# Minibinder variants against ThiS

The target is thiamine biosynthesis protein ThiS from Actinomycetes.

Target sequence: MTLTVNGKAMQVLPGTTLQQLMVSLSATGRGSAAAVDGVVAPRSRWESLELRAGQQVEILTATQGG

Starting binder: SPVDEDDIEEALEIMREFFPSNEREFRRLFREVVRDYGVDGRAVVRFLRDLRRSNPGNIRGFRRAFRLLIEFFLPDLADEILRVVQ

Predicted complex (target, then binder):
């Protein structure tokens, strides 16, 4: 299935969770945030948030968080 | 990362709708976040656009989402950022 991640098309397996996507992008560190279709997803929901075809994921990462 | 002034202006255009803010301080913080925290300024603009799209005319909804974003994304700067944007 195809997602849009930070404005670029990306292929993932059906059933991929937001946690799995963030791991694949090395974006699970302290300075990471994600929104799916404009809704900020708290880190506690990443493991249970199953992504769907055509969704837009915006990811922010920072290299110095503390 | 070099700061793109167009990204700052686009972010301010969105933020004006939802926050009374000190634009000079916002510009300074945006540059600090990009330069010192390695953040992609275009990604910030896209993220803010998504928040606006999900909270059309909804000032409280946008502010709540923005606070949530800052607390996860930049916890060390959260108090300062939220003070600037009220």
């Amino acid at each position: 299935m195809t997602l849009t991640v930070n404005g670029k098309a990306m292929q993932v397996l059906p059933g991929t969770t937001l946690q799995q996507l963030m791991v694949s992008l090395s974006a699970t560190g302290r300075g990471s945030a994600a929104a799916v279709d404009g809704v900020v997803a708290p880190r506690s929901r990443w493991e249970s948030l199953e992504l769907r075809a055509g969704q837009q994921v915006e990811i922010l990462t920072a290299t110095q968080g503390g | 990362s070099p700061v793109d002034e167009d990204d700052i202006e686009e972010a301010l255009e969105i933020m004006r709708e939802f926050f009374p803010s000190n634009e000079r301080e916002f510009r300074r913080l945006f540059r600090e976040v990009v330069r010192d925290y390695g953040v992609d300024g275009r990604a910030v603009v896209r993220f803010l656009r998504d928040l606006r799209r999900s909270n059309p005319g909804n000032i409280r909804g946008f502010r709540r989402a923005f606070r949530l974003l800052i607390e996860f994304f930049l916890p060390d700067l959260a108090d300062e950022i939220l003070r600037v944007v009220q």

All structures and binding effects described here are computed, not measured.

## Round 1: F73L

Binder Phe73, in helix 4, contacts target Gly31, Ala33, Leu60, Thr61 and Ala62. Compared with the starting design, the F73L binder shows a large gain in predicted affinity and becomes the incumbent. Leu73 keeps the contacts from Leu60 to Ala62, while binder Phe72 gains backbone hydrogen bonds with target Gly31 and Ser32. The smaller side chain may let the backbones approach.

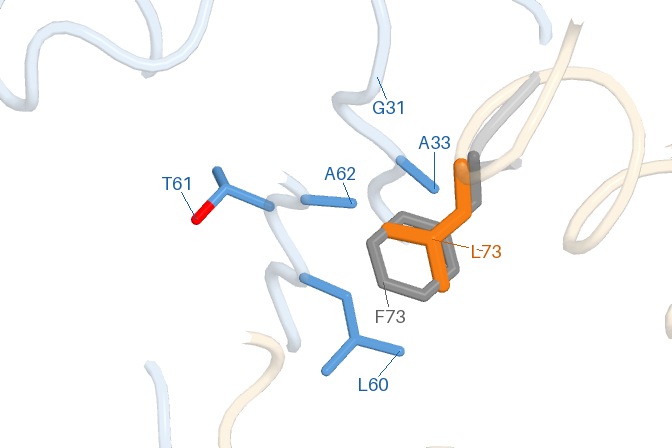
F73L, with the old side chain gray, the new one orange, and target Gly31, Ala33 and Leu60 to Ala62 blue. Here and below, any dashes link polar atoms that lie close in one sampled model; the text counts only contacts that most of the models share.

## Round 2: A43N and A65Q

Binder Ala43 (helix 3) grazes target Leu60, and Ala65 (helix 4) grazes target Val40. The pair likely makes a better binder and is carried forward. Asn43 reaches target Asn6, while Gln65 contacts target Val39 and hydrogen-bonds to the Val40 backbone. Either longer side chain could account for the gain.

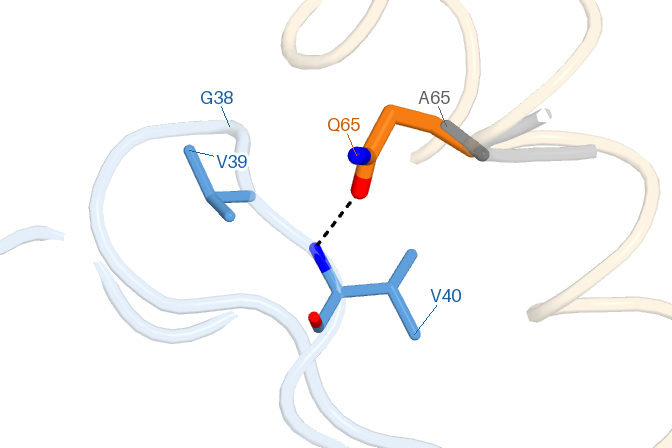
A65Q beside target Gly38, Val39 and Val40.

## Round 3: L51W and D76W

Binder Leu51 (helix 3) rests on target Gly38, and Asp76 (helix 5) forms a salt bridge with target Arg30. Predicted affinity falls sharply, so the incumbent stays. Trp51 retains its contact, and Trp76 spreads over target Arg30, Gly31 and Ala62 to Gln64. Losing the salt bridge or crowding position 51 may outweigh the added surface.

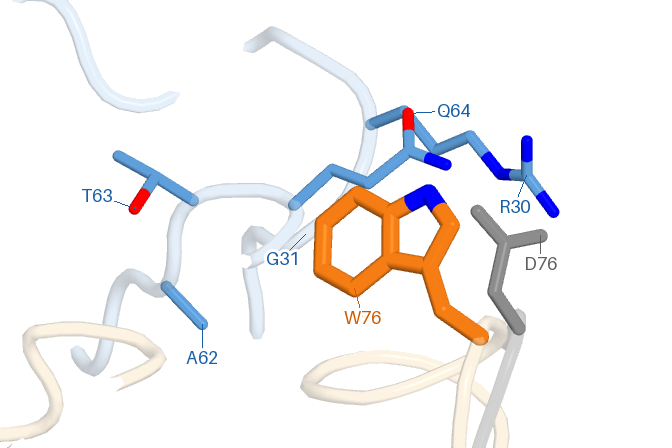
D76W with target Arg30, Gly31 and Ala62 to Gln64.

## Round 4: R46Q and Q65F

Binder Arg46 (helix 3) contacts target Asn6 and pairs with Glu58, while binder Gln65 bonds to the target's Val40 backbone. Against the incumbent, the variant shows a large predicted loss of affinity and is dropped. No reliable pose emerges, although removing the salt bridge or the hydrogen bond could be responsible.

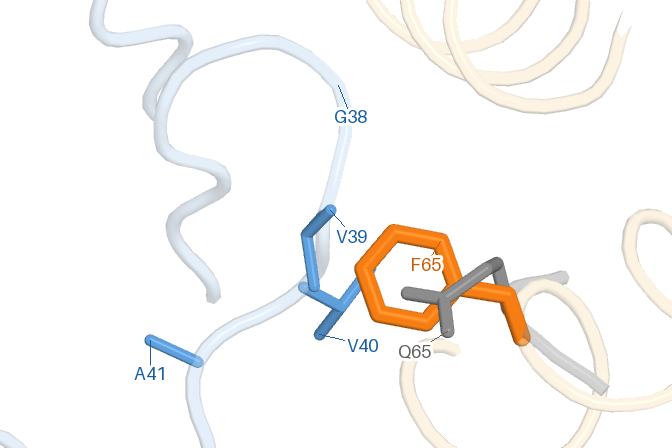
Q65F overlaid on the earlier pose, near target Gly38 to Ala41.

## Round 5: V39A and L73K

Binder Val39, in a loop, touches target Ala62, and Leu73 covers target Leu60 to Ala62. The mutations likely give a much poorer binder and are discarded. The modelled placement is uncertain. A charge against this largely nonpolar patch may be costly, as may shortening the valine.

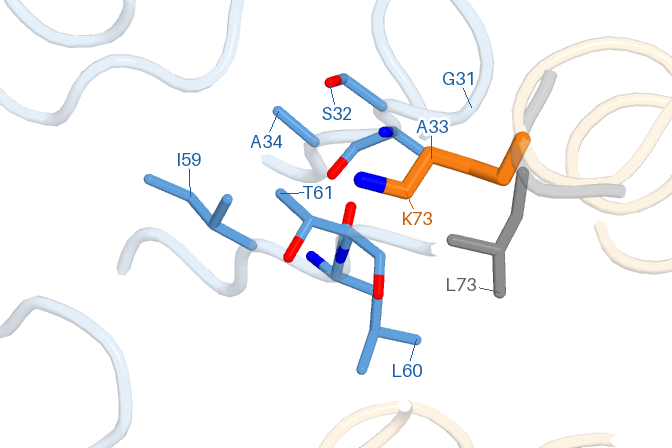
L73K overlaid on the earlier pose, near target Gly31 to Ala34 and Ile59 to Thr61.

## Round 6: N43D and L74F

Binder Asn43 meets target Asn6, and loop residue Leu74 skims target Ala62. Computed affinity is greatly reduced, and neither mutation is kept. Asp43 only brushes target Asn6 and Leu60, while Phe74 settles against Ala62. These modest shifts do not explain so large a loss.

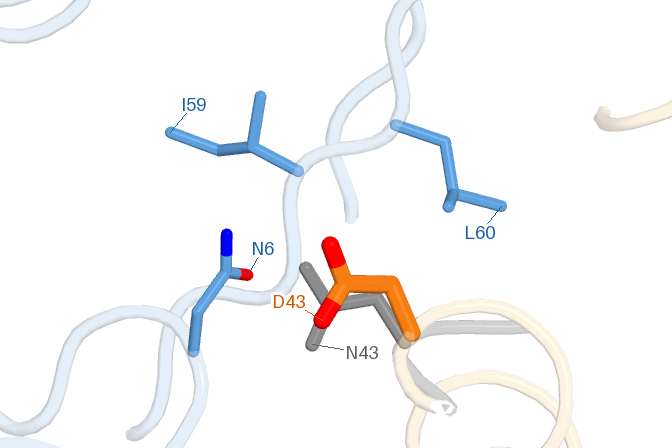
N43D beside target Asn6, Ile59 and Leu60.

## Round 7: V39T and Q65Y

Binder Val39 contacts target Ala62, and Gln65 lies along target Val39 and Val40. Relative to the incumbent, the variant loses much predicted affinity and is set aside. It cannot be placed confidently. As in round 4, an aromatic ring replaces the hydrogen-bonding glutamine, a plausible cause that neither round isolates.

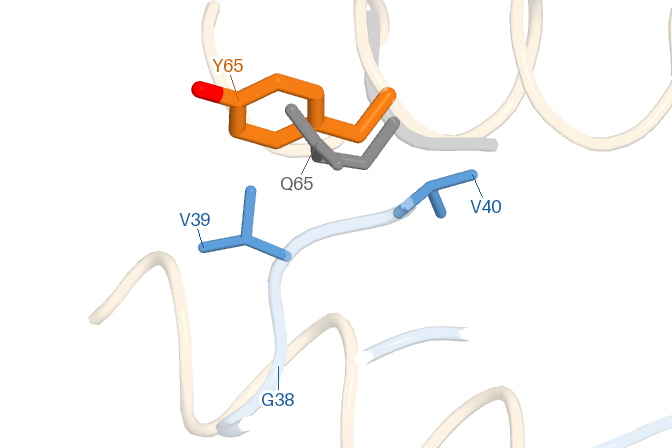
Q65Y overlaid on the earlier pose, near target Gly38 to Val40.

## Round 8: S1P and F47M

Binder Ser1 makes no lasting target contact, whereas Phe47 (helix 3) sits among target Ala34, Ala35, Val40, Glu58 and Leu60. The result is likely a poorer binder and is not retained. Pro1 also lacks stable contacts, and Met47 loses Ala34 and Val40, suggesting that methionine fills this site less fully.

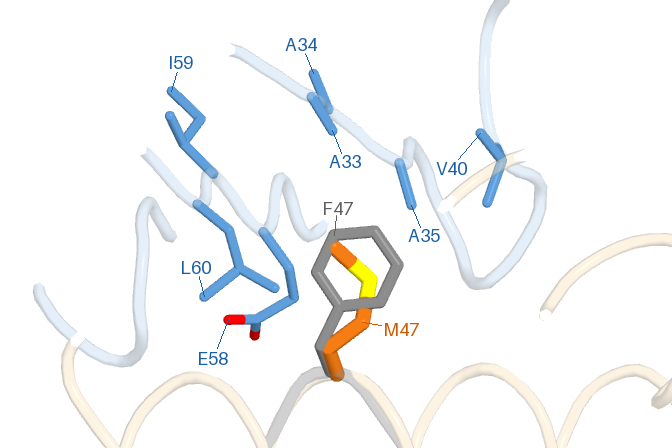
F47M among target Ala33 to Ala35, Val40 and Glu58 to Leu60.

## Round 9: F47R

Binder Phe47, spanning target Ala34 and Ala35 across to Leu60, now changes alone. Predicted affinity drops steeply, and phenylalanine stays. The binder adopts another pose, with Arg47 hydrogen-bonded to the target's Gly31 backbone. The original, mostly hydrophobic site probably accommodates arginine poorly.

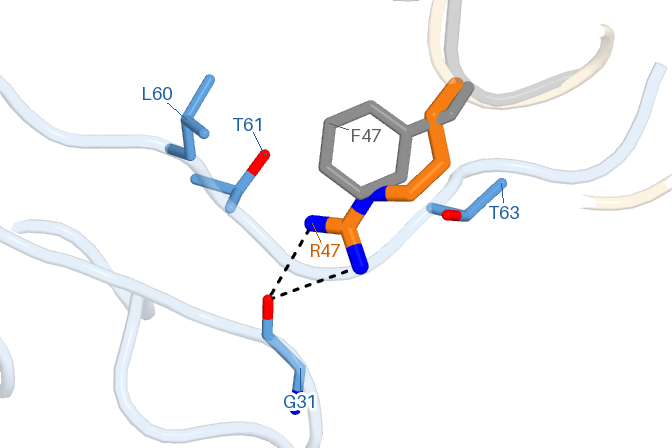
F47R with the old binder overlaid on the new pose, near target Gly31, Leu60, Thr61 and Thr63.

## Round 10: N43K

Binder Asn43 leans on target Asn6. The N43K binder shows essentially no change in predicted affinity, so the incumbent stands. Lys43 makes the same contact, which apparently does not require an amide.

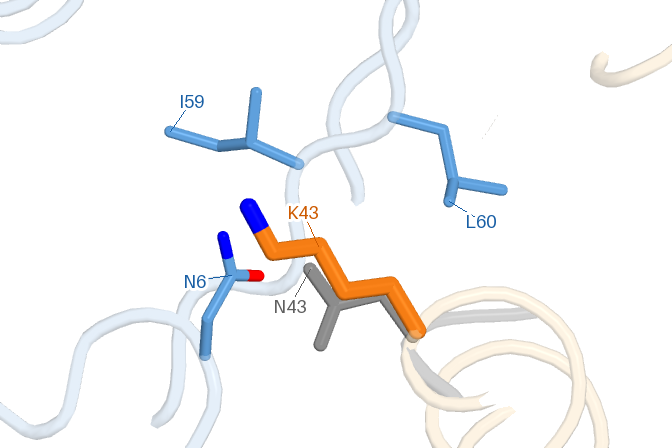
N43K beside target Asn6, Ile59 and Leu60.

## Round 11: L69K and F72V

In binder helix 4, Leu69 touches target Leu60, and Phe72 touches target Ala33 and Pro42. The variant is expected to bind far more weakly and is rejected. No dependable pose results. Placing a charge beside Leu60 or removing the ring could disrupt hydrophobic packing.

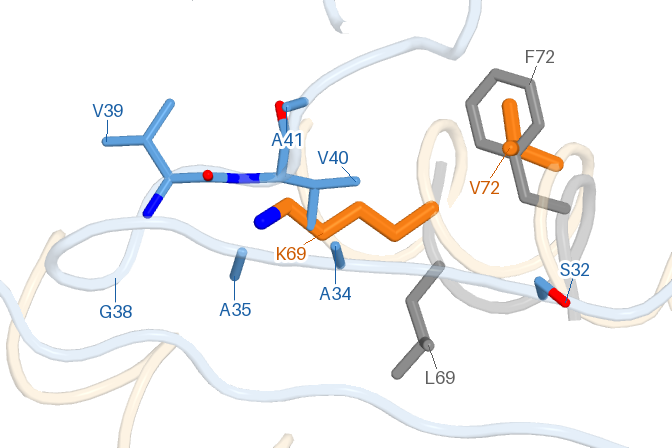
F72V and L69K overlaid on the earlier pose, near target Ser32, Ala34, Ala35 and Gly38 to Ala41.

## Round 12: F47Y and P75Q

Binder Phe47 fills its hydrophobic site, and Pro75 (helix 5) rests against target Arg30. Modelled affinity is much reduced, and both mutations are dropped. Tyr47 retains only target Ala35 and Glu58, Gln75 disengages, and binder Ser54 trades target Gly38 for Asp37. The added hydroxyl may fit poorly, though losing proline could also matter.

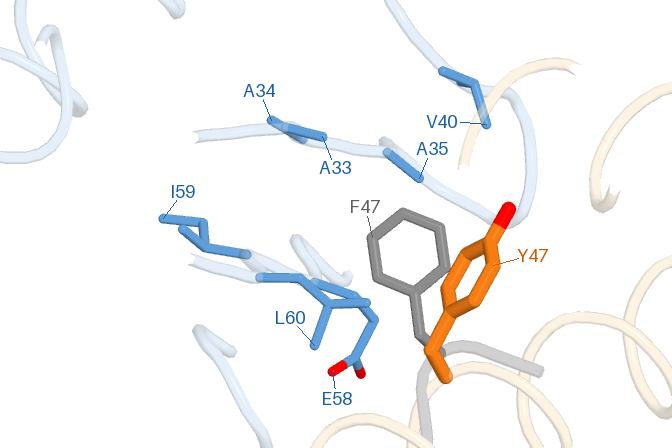
F47Y among target Ala33 to Ala35, Val40 and Glu58 to Leu60.

## Round 13: D50A and S54R

In binder helix 3, Asp50 lies against the similarly charged target Glu58, and Ser54 hydrogen-bonds to the target's Gly38 backbone. The variant gains predicted affinity over the incumbent and replaces it. Ala50 makes only light contact, while Arg54 bonds to the target's Asp37 backbone and extends over Gly38 and Val39. Broader packing, relief of repulsion or both may contribute.

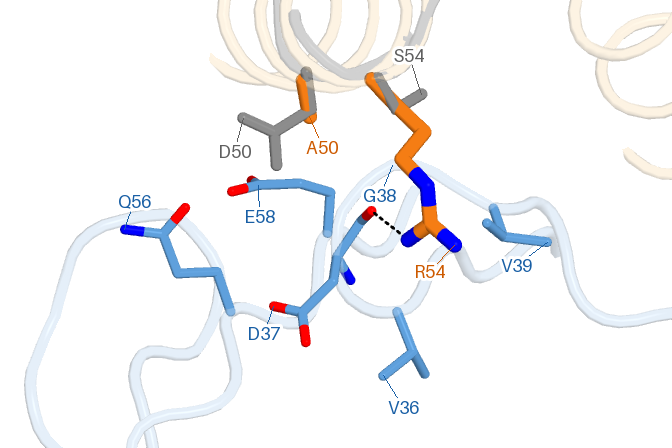
S54R and D50A with target Val36 to Val39, Gln56 and Glu58.

## Round 14: V44I

Binder Val44 (helix 3) contacts target Leu60. The V44I binder is likely on par with the incumbent, which stays. Ile44 touches the same leucine, and its extra carbon appears to add little.

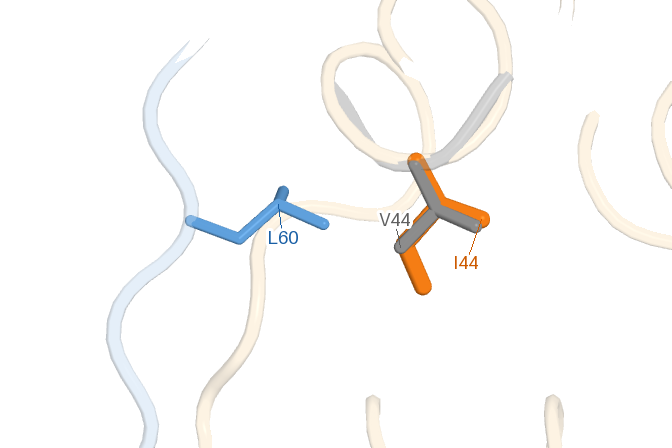
V44I against target Leu60.

## Round 15: N43Y and A50Y

Binder Asn43 contacts target Asn6, and Ala50 grazes target Gly38 and Glu58. Predicted affinity is severely reduced, and the pair is discarded. Without a trustworthy pose, crowding by either tyrosine is only a conjecture.

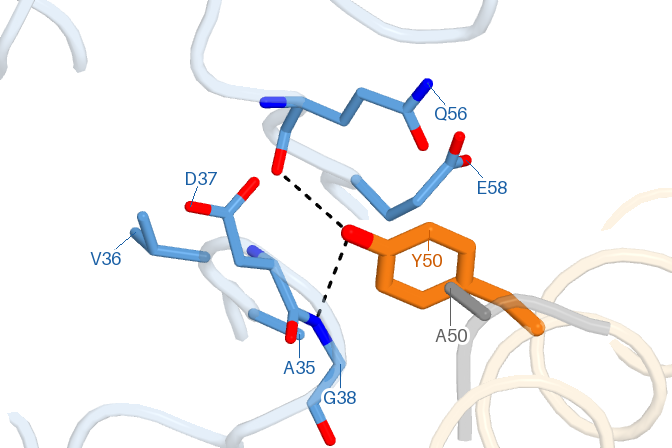
A50Y overlaid on the earlier pose, near target Ala35 to Gly38, Gln56 and Glu58.

## Round 16: F47M and F72E

Binder Phe47 occupies the site between target Val40 and Leu60, while Phe72 covers target Ala33, Val40 and Pro42. The variant shows about the same predicted affinity as the incumbent and is not adopted. Met47 again loses target Ala34 and Val40. Glu72 keeps Ala33 and Pro42 and hydrogen-bonds to the target's Arg43 backbone. That bond may offset the methionine, although the incumbent has also changed since round 8.

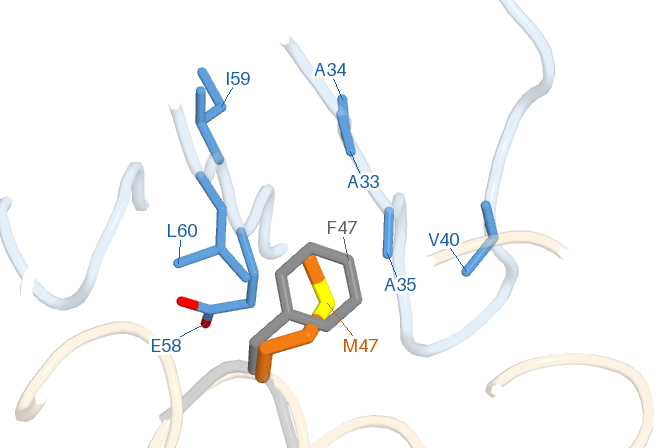
F47M among target Ala33 to Ala35, Val40 and Glu58 to Leu60.

## Round 17: V44M and A50E

Binder Val44 meets target Leu60, and Ala50 brushes target Gly38 and Glu58. The variant likely binds about as well as the incumbent, which is retained. Met44 keeps its contact, and Glu50 returns a negative charge beside Glu58. Either that repulsion is mild or other contacts compensate, such as the new one between binder Leu74 and target Ala62.

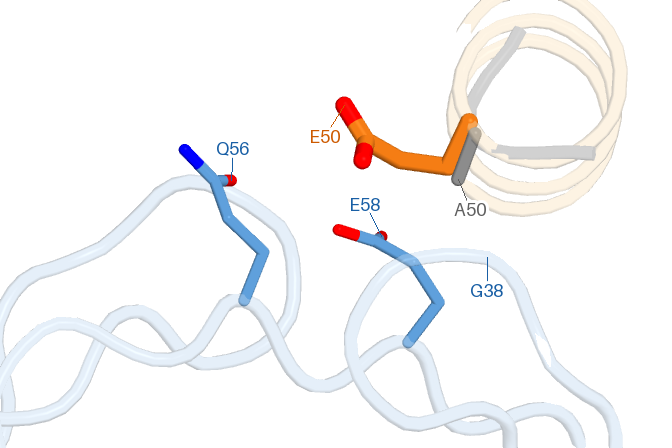
A50E near target Gly38, Gln56 and Glu58.

## The final design and what ThiS favors

The best design carries F73L, A43N, A65Q, D50A and S54R. It is predicted to bind far better than the start, through a confidently modelled interface.

Final sequence: SPVDEDDIEEALEIMREFFPSNEREFRRLFREVVRDYGVDGRNVVRFLRALRRRNPGNIRGFRRQFRLLIEFLLPDLADEILRVVQ

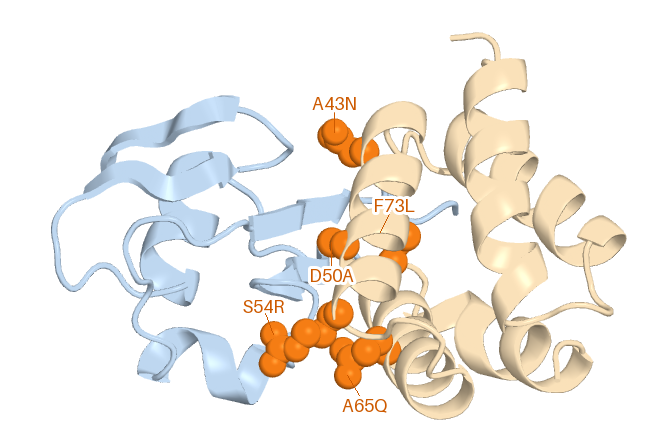
The final complex, with the target pale blue, the binder pale orange and side chains differing from the start as orange spheres.

The predictions favor a hydrophobic center over target Ala34, Ala35, Val40 and Leu60, with phenylalanine at binder position 47 and leucine at 73, supported by Leu68 and Leu69. Around it, they favor long polar side chains that reach the target's backbone, as binder Arg46, Arg54 and Gln65 do, and Asp76 opposite target Arg30, although this evidence comes from paired mutations.

Binder position 43 tolerates lysine, and 44 tolerates isoleucine or methionine. Glutamate is accepted at 50 and 72 in the combinations tried. The clearest substitution to avoid is arginine at 47. Paired mutations also argue against tyrosine at 47, lysine at 69 or 73, and aromatic rings at 65.